Q: A loop tyrosine sits beside a pair of helix glutamates at this site on a DUF2241 domain-containing protein.

The target sequence is: MSSDTSPSECSLEELISTMQPTLQGPAMVFVTLPPGTQCPAYVQPIMTFREVEGQTLILTAAEAQEAGLPSTYVCRMITLNVHASLEAIGFLAAITARLAKAKLSVNPVSAYYHDHLFVPQDRAQEALNILREMAATAQQSLTSSSMA

The starting minibinder is: VTEEEREEVERMREAVREMRERAKDEDPELQRAMIEFQEKAEMFEFEDVPIEEVRAAFDRLERVYEAVMERRRRRRRR

This is the structural model for those sequences.
Amino acid sequence: MSSDTSPSECSLEELISTMQPTLQGPAMVFVTLPPGTQCPAYVQPIMTFREVEGQTLILTAAEAQEAGLPSTYVCRMITLNVHASLEAIGFLAAITARLAKAKLSVNPVSAYYHDHLFVPQDRAQEALNILREMAATAQQSLTSSSMA
Amino acid sequence: VTEEEREEVERMREAVREMRERAKDEDPELQRAMIEFQEKAEMFEFEDVPIEEVRAAFDRLERVYEAVMERRRRRRRR
């Protein structure tokens, strides 16, 4: 019942310790559709976001090529596979700060079930390795604390 | 990934190019199947999936292609 430790600090290290990052799927790209433009039915964007300037899409490079859509930011998706991500305090901040130390660009998407990171294709394996090291370090830290 | 596996996937890519030429990209189900094959072939090149997943995507594409071409033959006969 007594709580001298901030819940976000305890919950944060536990979340990091349990994440199981997976690099999955093909290359992705960002596309914007001008207002009033519809996506072809055979394109299934993994993410859409409506802006005043148009609709932002994240979709596979193959989809963008087939549909002839001008695109940018060739990237790969890493899913973090961590529980309770919507209510986590500081989790994405810790992740993005660590990737920033490695000078890695990142575009996070906090979906209903999981957080996902979109990172440059040519450094995606490096990003994955960093995330796995973060999880392993957090696991080791929690194990050492429980021995005290 | 072996060199033999890479050559197998390249033969599949050639077959898909021929399918595209014959079909003229007019059927959304076929266009989706071609996209899915290309995605699996790319993931195989990333060493993320085994060749069995590329083969499965190619087999599905072939089934869709044959169905599209059969529907075209039946429409012309009517």

How do they meet?

A: The structures and binding outcomes described here are all computed, not measured. The binder mainly uses its second helix. Its Q31, R32 and I35 gather around that tyrosine, Y42, and the target's acidic E63 and E66. Further along, binder E39, M43 and F46 lie against target P26.

Q: What happens with the binder substitutions E to R at position 39 and M to Q at position 43?

A: The predicted effect is strongly negative. Originally, E39 hydrogen-bonds to target T60, and M43 rests on target G25 and P26. Arginine might seem a better neighbor for the target's E63, but the variant cannot be placed with confidence, and neither substitution can be singled out.

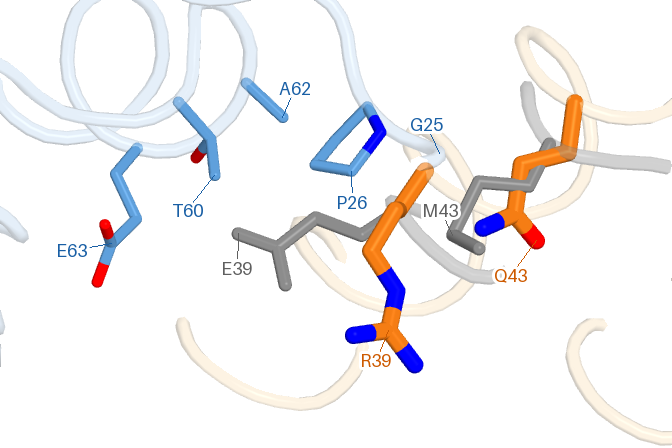
E to R at position 39 and M to Q at position 43, with old side chains gray, new ones orange, and target residues including P26, T60 and E63 blue. Dashes in these pictures mark polar contacts in a single prediction; the discussion ignores those that don't recur across predictions.

Q: And E to Y at position 39, with D to L at position 48?

A: This variant scores far below the start. It replaces the glutamate that bonds to target T60 with a bulky ring and removes a loop aspartate's salt bridge to target R76. No reliable binding arrangement emerges to show which matters.

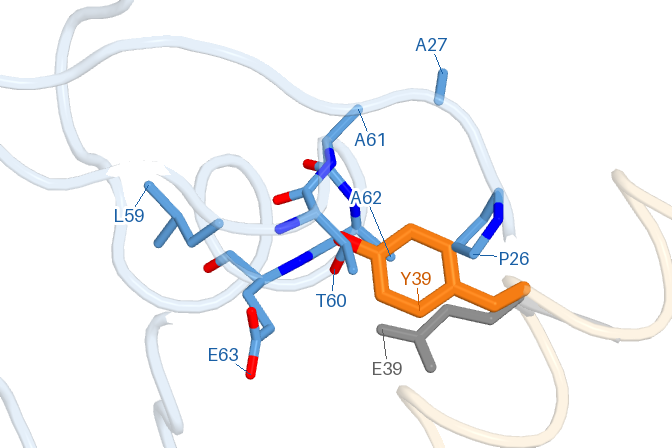
E to Y at position 39, overlaid on the earlier pose near target P26, T60 and E63.

Q: What about Q to W at position 31 and E to I at position 42?

A: The pair is predicted to bind far worse. Binder Q31 lies against target Y42 and hydrogen-bonds to E66, while binder E42 bonds to the backbone of target A27. Isoleucine's side chain cannot make that bond, and tryptophan may fit poorly, but the variant's placement is too uncertain to tell.

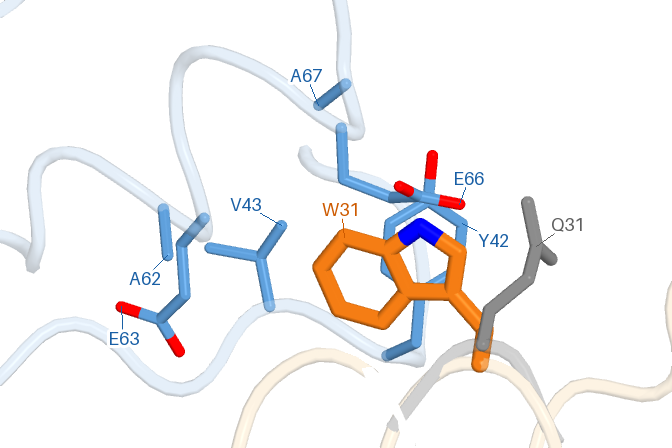
Q to W at position 31, overlaid on the earlier pose near target Y42, E63 and E66.

Q: How does D to T at position 48 fare?

A: It comes out ahead in the prediction and becomes the best design so far. The salt bridge to target R76 disappears, and threonine only grazes target L23 and R76. Those contacts don't explain the gain, though an exposed salt bridge may not repay the cost of drawing its charges away from water.

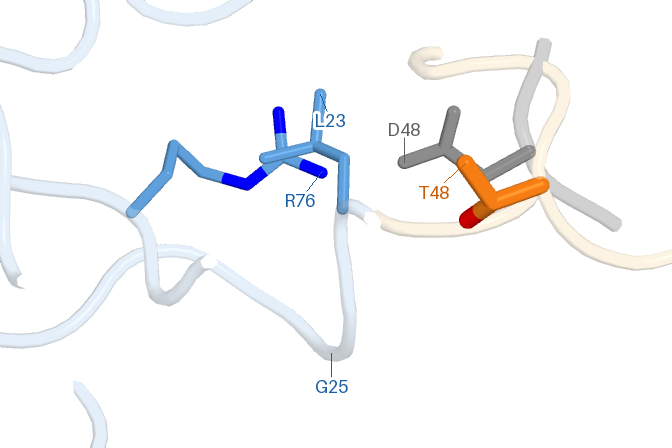
D to T at position 48, beside target L23, G25 and R76.

Q: Keeping T48, what does Q to R at position 31 do?

A: It is expected to enhance affinity, and it carries forward. Glutamine touches and hydrogen-bonds to target Y42 and E66. Arginine still lies against both, but now forms a salt bridge with E66 and a hydrogen bond to its backbone. A long, positively charged side chain plausibly suits this aromatic and acidic patch.

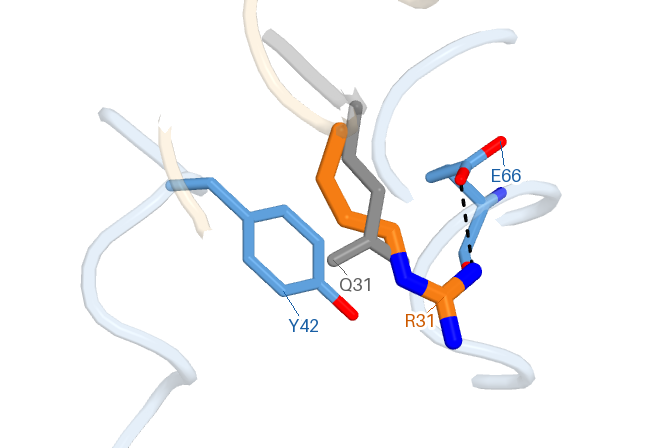
Q to R at position 31, with target Y42 and E66.

Q: Suppose that design takes Q to Y at position 38 and E to Q at position 39?

A: Predicted binding is much worse, with no dependable pose. Beforehand, binder Q38 sits on target A62 and hydrogen-bonds to Q65, and binder E39 bonds to target T60. Tyrosine could crowd the target helix, or glutamine could be a poorer partner for T60; the pair leaves this unresolved.

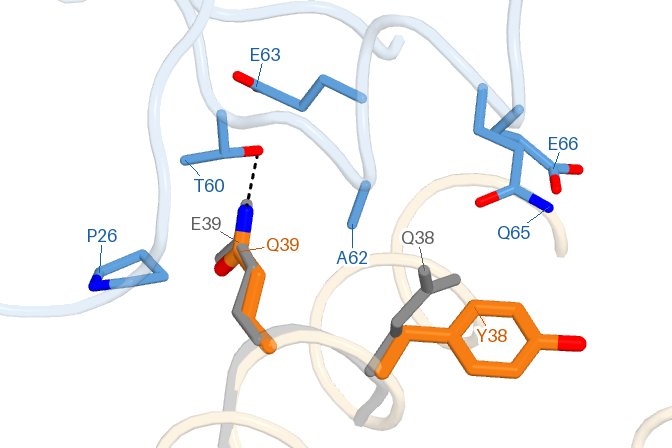
Q to Y at position 38 and E to Q at position 39, near target T60, A62 and Q65.

Q: What comes of P to S at position 28 and M to Y at position 34?

A: The predicted effect is positive, so both join T48 and R31 in the best design so far. Proline brushes target Y42, and serine brushes A41 as well. Position 34 only skims target E66 either way. With so little contact change, the benefit might lie in the shape or stability of the second helix, and neither substitution can take the credit alone.

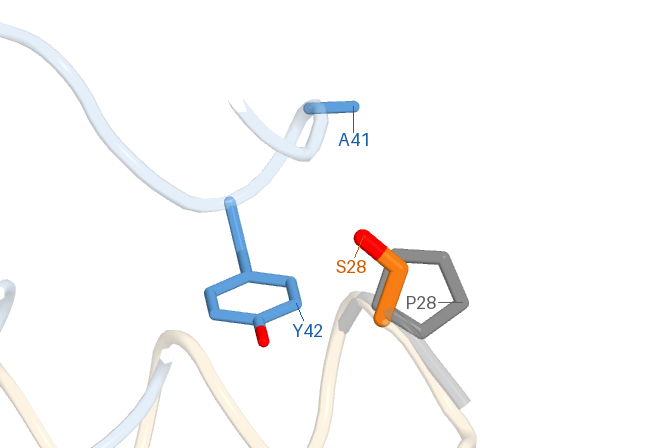
P to S at position 28, beside target A41 and Y42.

Q: How about Y to R at position 34 with T to E at position 48?

A: That comes out behind in the prediction. Two glancing contacts become salt bridges, R34 to target E66 and E48 to target R76, but binder F46 loses its packing against target P26. The new charge pairs may not make up for that nonpolar contact.

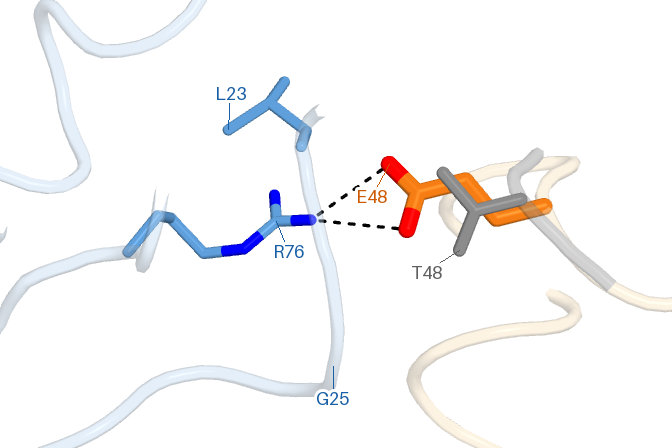
T to E at position 48, near target L23, G25 and R76.

Q: And V to P at position 1, paired with T to E at position 48?

A: It also scores below the best design so far. Position 1 has no lasting contact with the target as either residue, while E48 again trades threonine's light touch for a salt bridge to target R76. Suspicion falls on the shared glutamate.

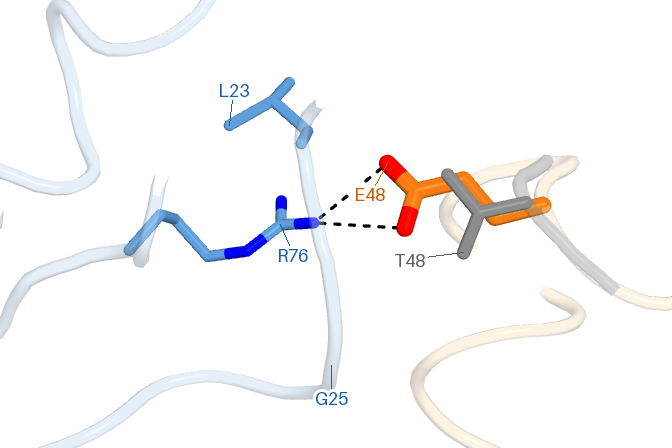
Target L23, G25 and R76 around the substitution T to E at position 48.

Q: What does T to E at position 48 do alone?

A: It is expected to reduce affinity, so T48 stays. The bridge to target R76 forms and binder E39 gains contact with target A62, but binder F46 again slips off target P26. Both aspartate and glutamate trail threonine here, which suggests that an acidic partner for R76 costs more than it returns.

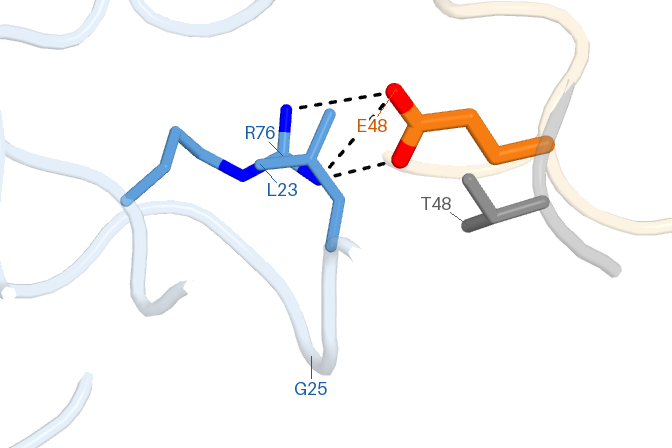
The single substitution T to E at position 48, with target L23, G25 and R76.

Q: What about V to P at position 1 with E to R at position 14?

A: Predicted binding is essentially unchanged, and neither is kept. One sits at the binder's tip and the other in its first helix, and neither engages the target consistently before or after.

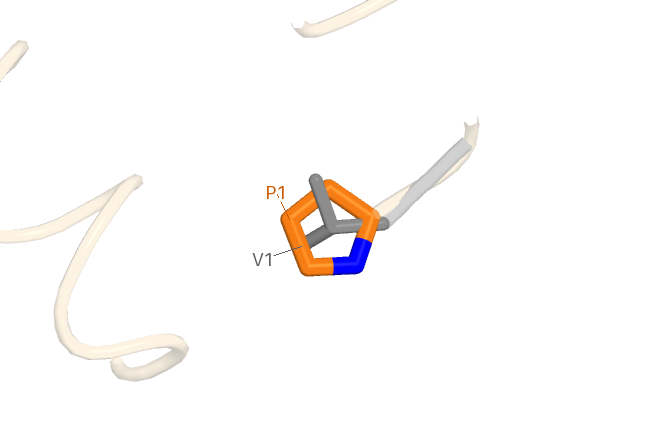
V to P at position 1, with no target residue near enough to draw.

Q: And S to D at position 28?

A: The prediction puts it about level with the best design so far, which keeps serine. Aspartate rests more fully against target Y42, where serine only brushes A41 and Y42, but the closer contact brings no evident benefit.

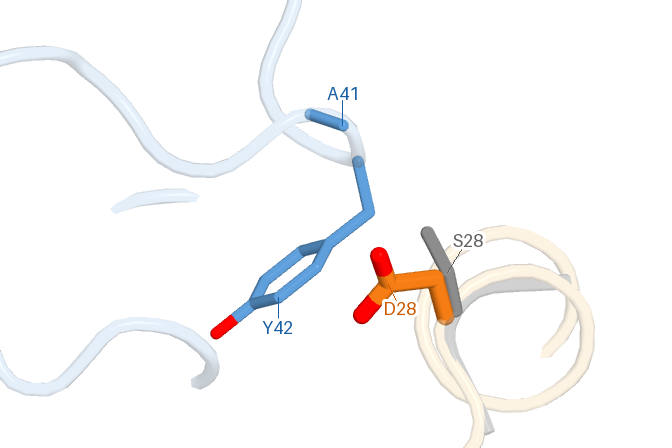
S to D at position 28, next to target A41 and Y42.

Q: How do R to Y at position 31 and Q to L at position 38 turn out?

A: Together they are predicted to bind far worse. Y31 still touches target Y42, but hydrogen-bonds to target E63 in place of arginine's salt bridge to E66. L38 lies against target E66, giving up glutamine's contacts with A62 and Q65. Binder R32 and I35 also lose their packing on target Y42, and I35 on target A62, suggesting that this stretch of helix sits less snugly.

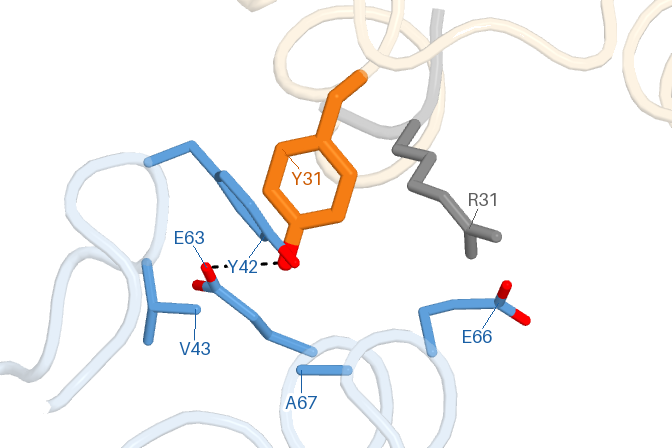
R to Y at position 31, among target residues including Y42, E63 and E66.

Q: What if S to D at position 28 accompanies R to N at position 31?

A: The variant falls far behind in the prediction. D28 again rests on target Y42. N31 touches target Y42 and E66 but lacks arginine's salt bridge and backbone hydrogen bond. Since D28 alone makes little difference, the short, neutral asparagine is the likely cause.

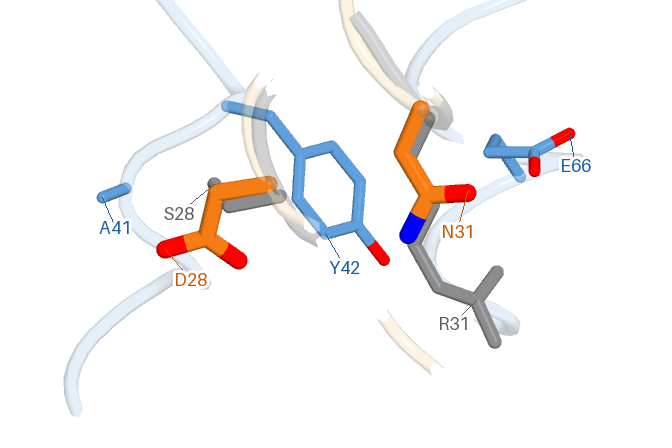
R to N at position 31 and S to D at position 28, with target A41, Y42 and E66.

Q: And I to L at position 35 with F to Q at position 46?

A: These are expected to reduce affinity sharply. I35 nestles among target Y42, A62, E63 and E66, and F46 covers target P26 and R76. The variant has no trustworthy pose, so leucine's different branching, the loss of the aromatic ring, or both could be responsible.

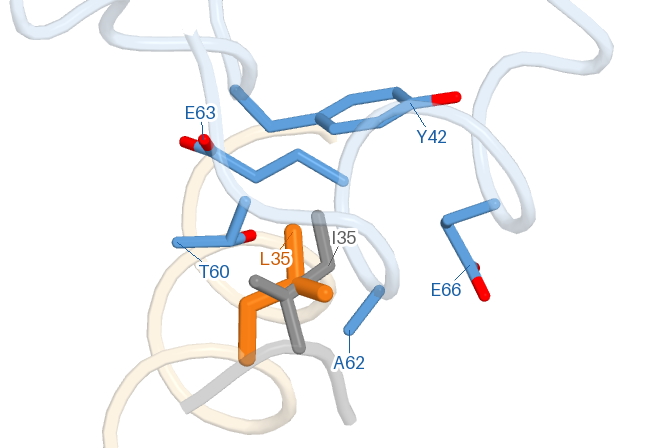
I to L at position 35, near target Y42, A62, E63 and E66.

Q: What is the effect of E to T at position 39?

A: It scores far below the best design so far. Threonine keeps contact with target P26 but loses the packing and hydrogen bond with target T60. Glutamate's reach to T60 appears to outweigh any repulsion from the target's nearby E63.

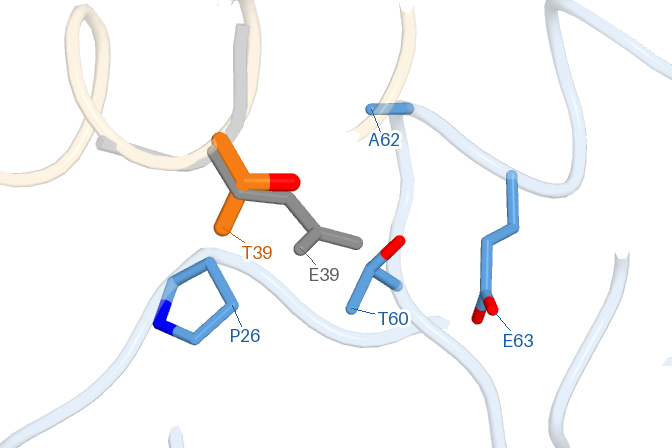
E to T at position 39, with target P26, T60, A62 and E63.

Q: Which design is best overall?

A: The one combining S28, R31, Y34 and T48, which is predicted to bind far better than the start and has a confidently modelled interface.

Its sequence is: VTEEEREEVERMREAVREMRERAKDEDSELRRAYIEFQEKAEMFEFETVPIEEVRAAFDRLERVYEAVMERRRRRRRR

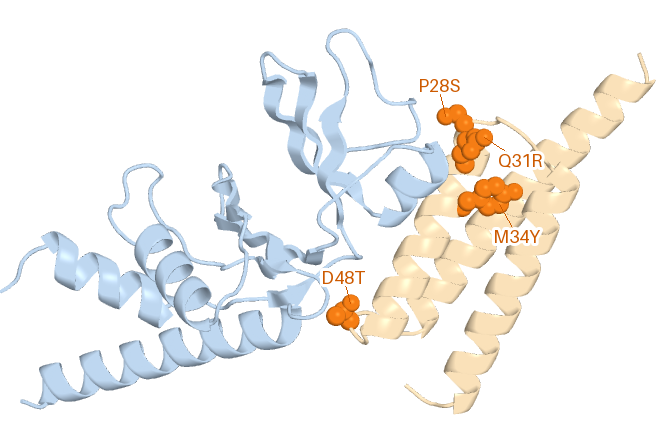
The final complex, with the target pale blue, the binder pale orange and the substituted side chains as orange spheres.

Q: So what does this target want from a binder?

A: The predictions favor arginines facing the target's acidic helix: binder R20 and R31 pair with E66, and R32 with E63. They favor keeping nonpolar packing, with binder I35 against target Y42 and A62, and binder M43 and F46 over target P26. In between, binder Q38, E39 and E42 hydrogen-bond to target Q65, T60 and the A27 backbone, respectively.

Single substitutions support R31, E39 and a small, neutral threonine at position 48. The case for binder positions 35, 38, 42, 43 and 46 rests on paired changes, as does that for S28 with Y34, and the case for R20 and R32 on contacts alone. The predictions argue against shortening the side chains at 31 or 39, and against an acidic residue at 48, even though it makes a salt bridge.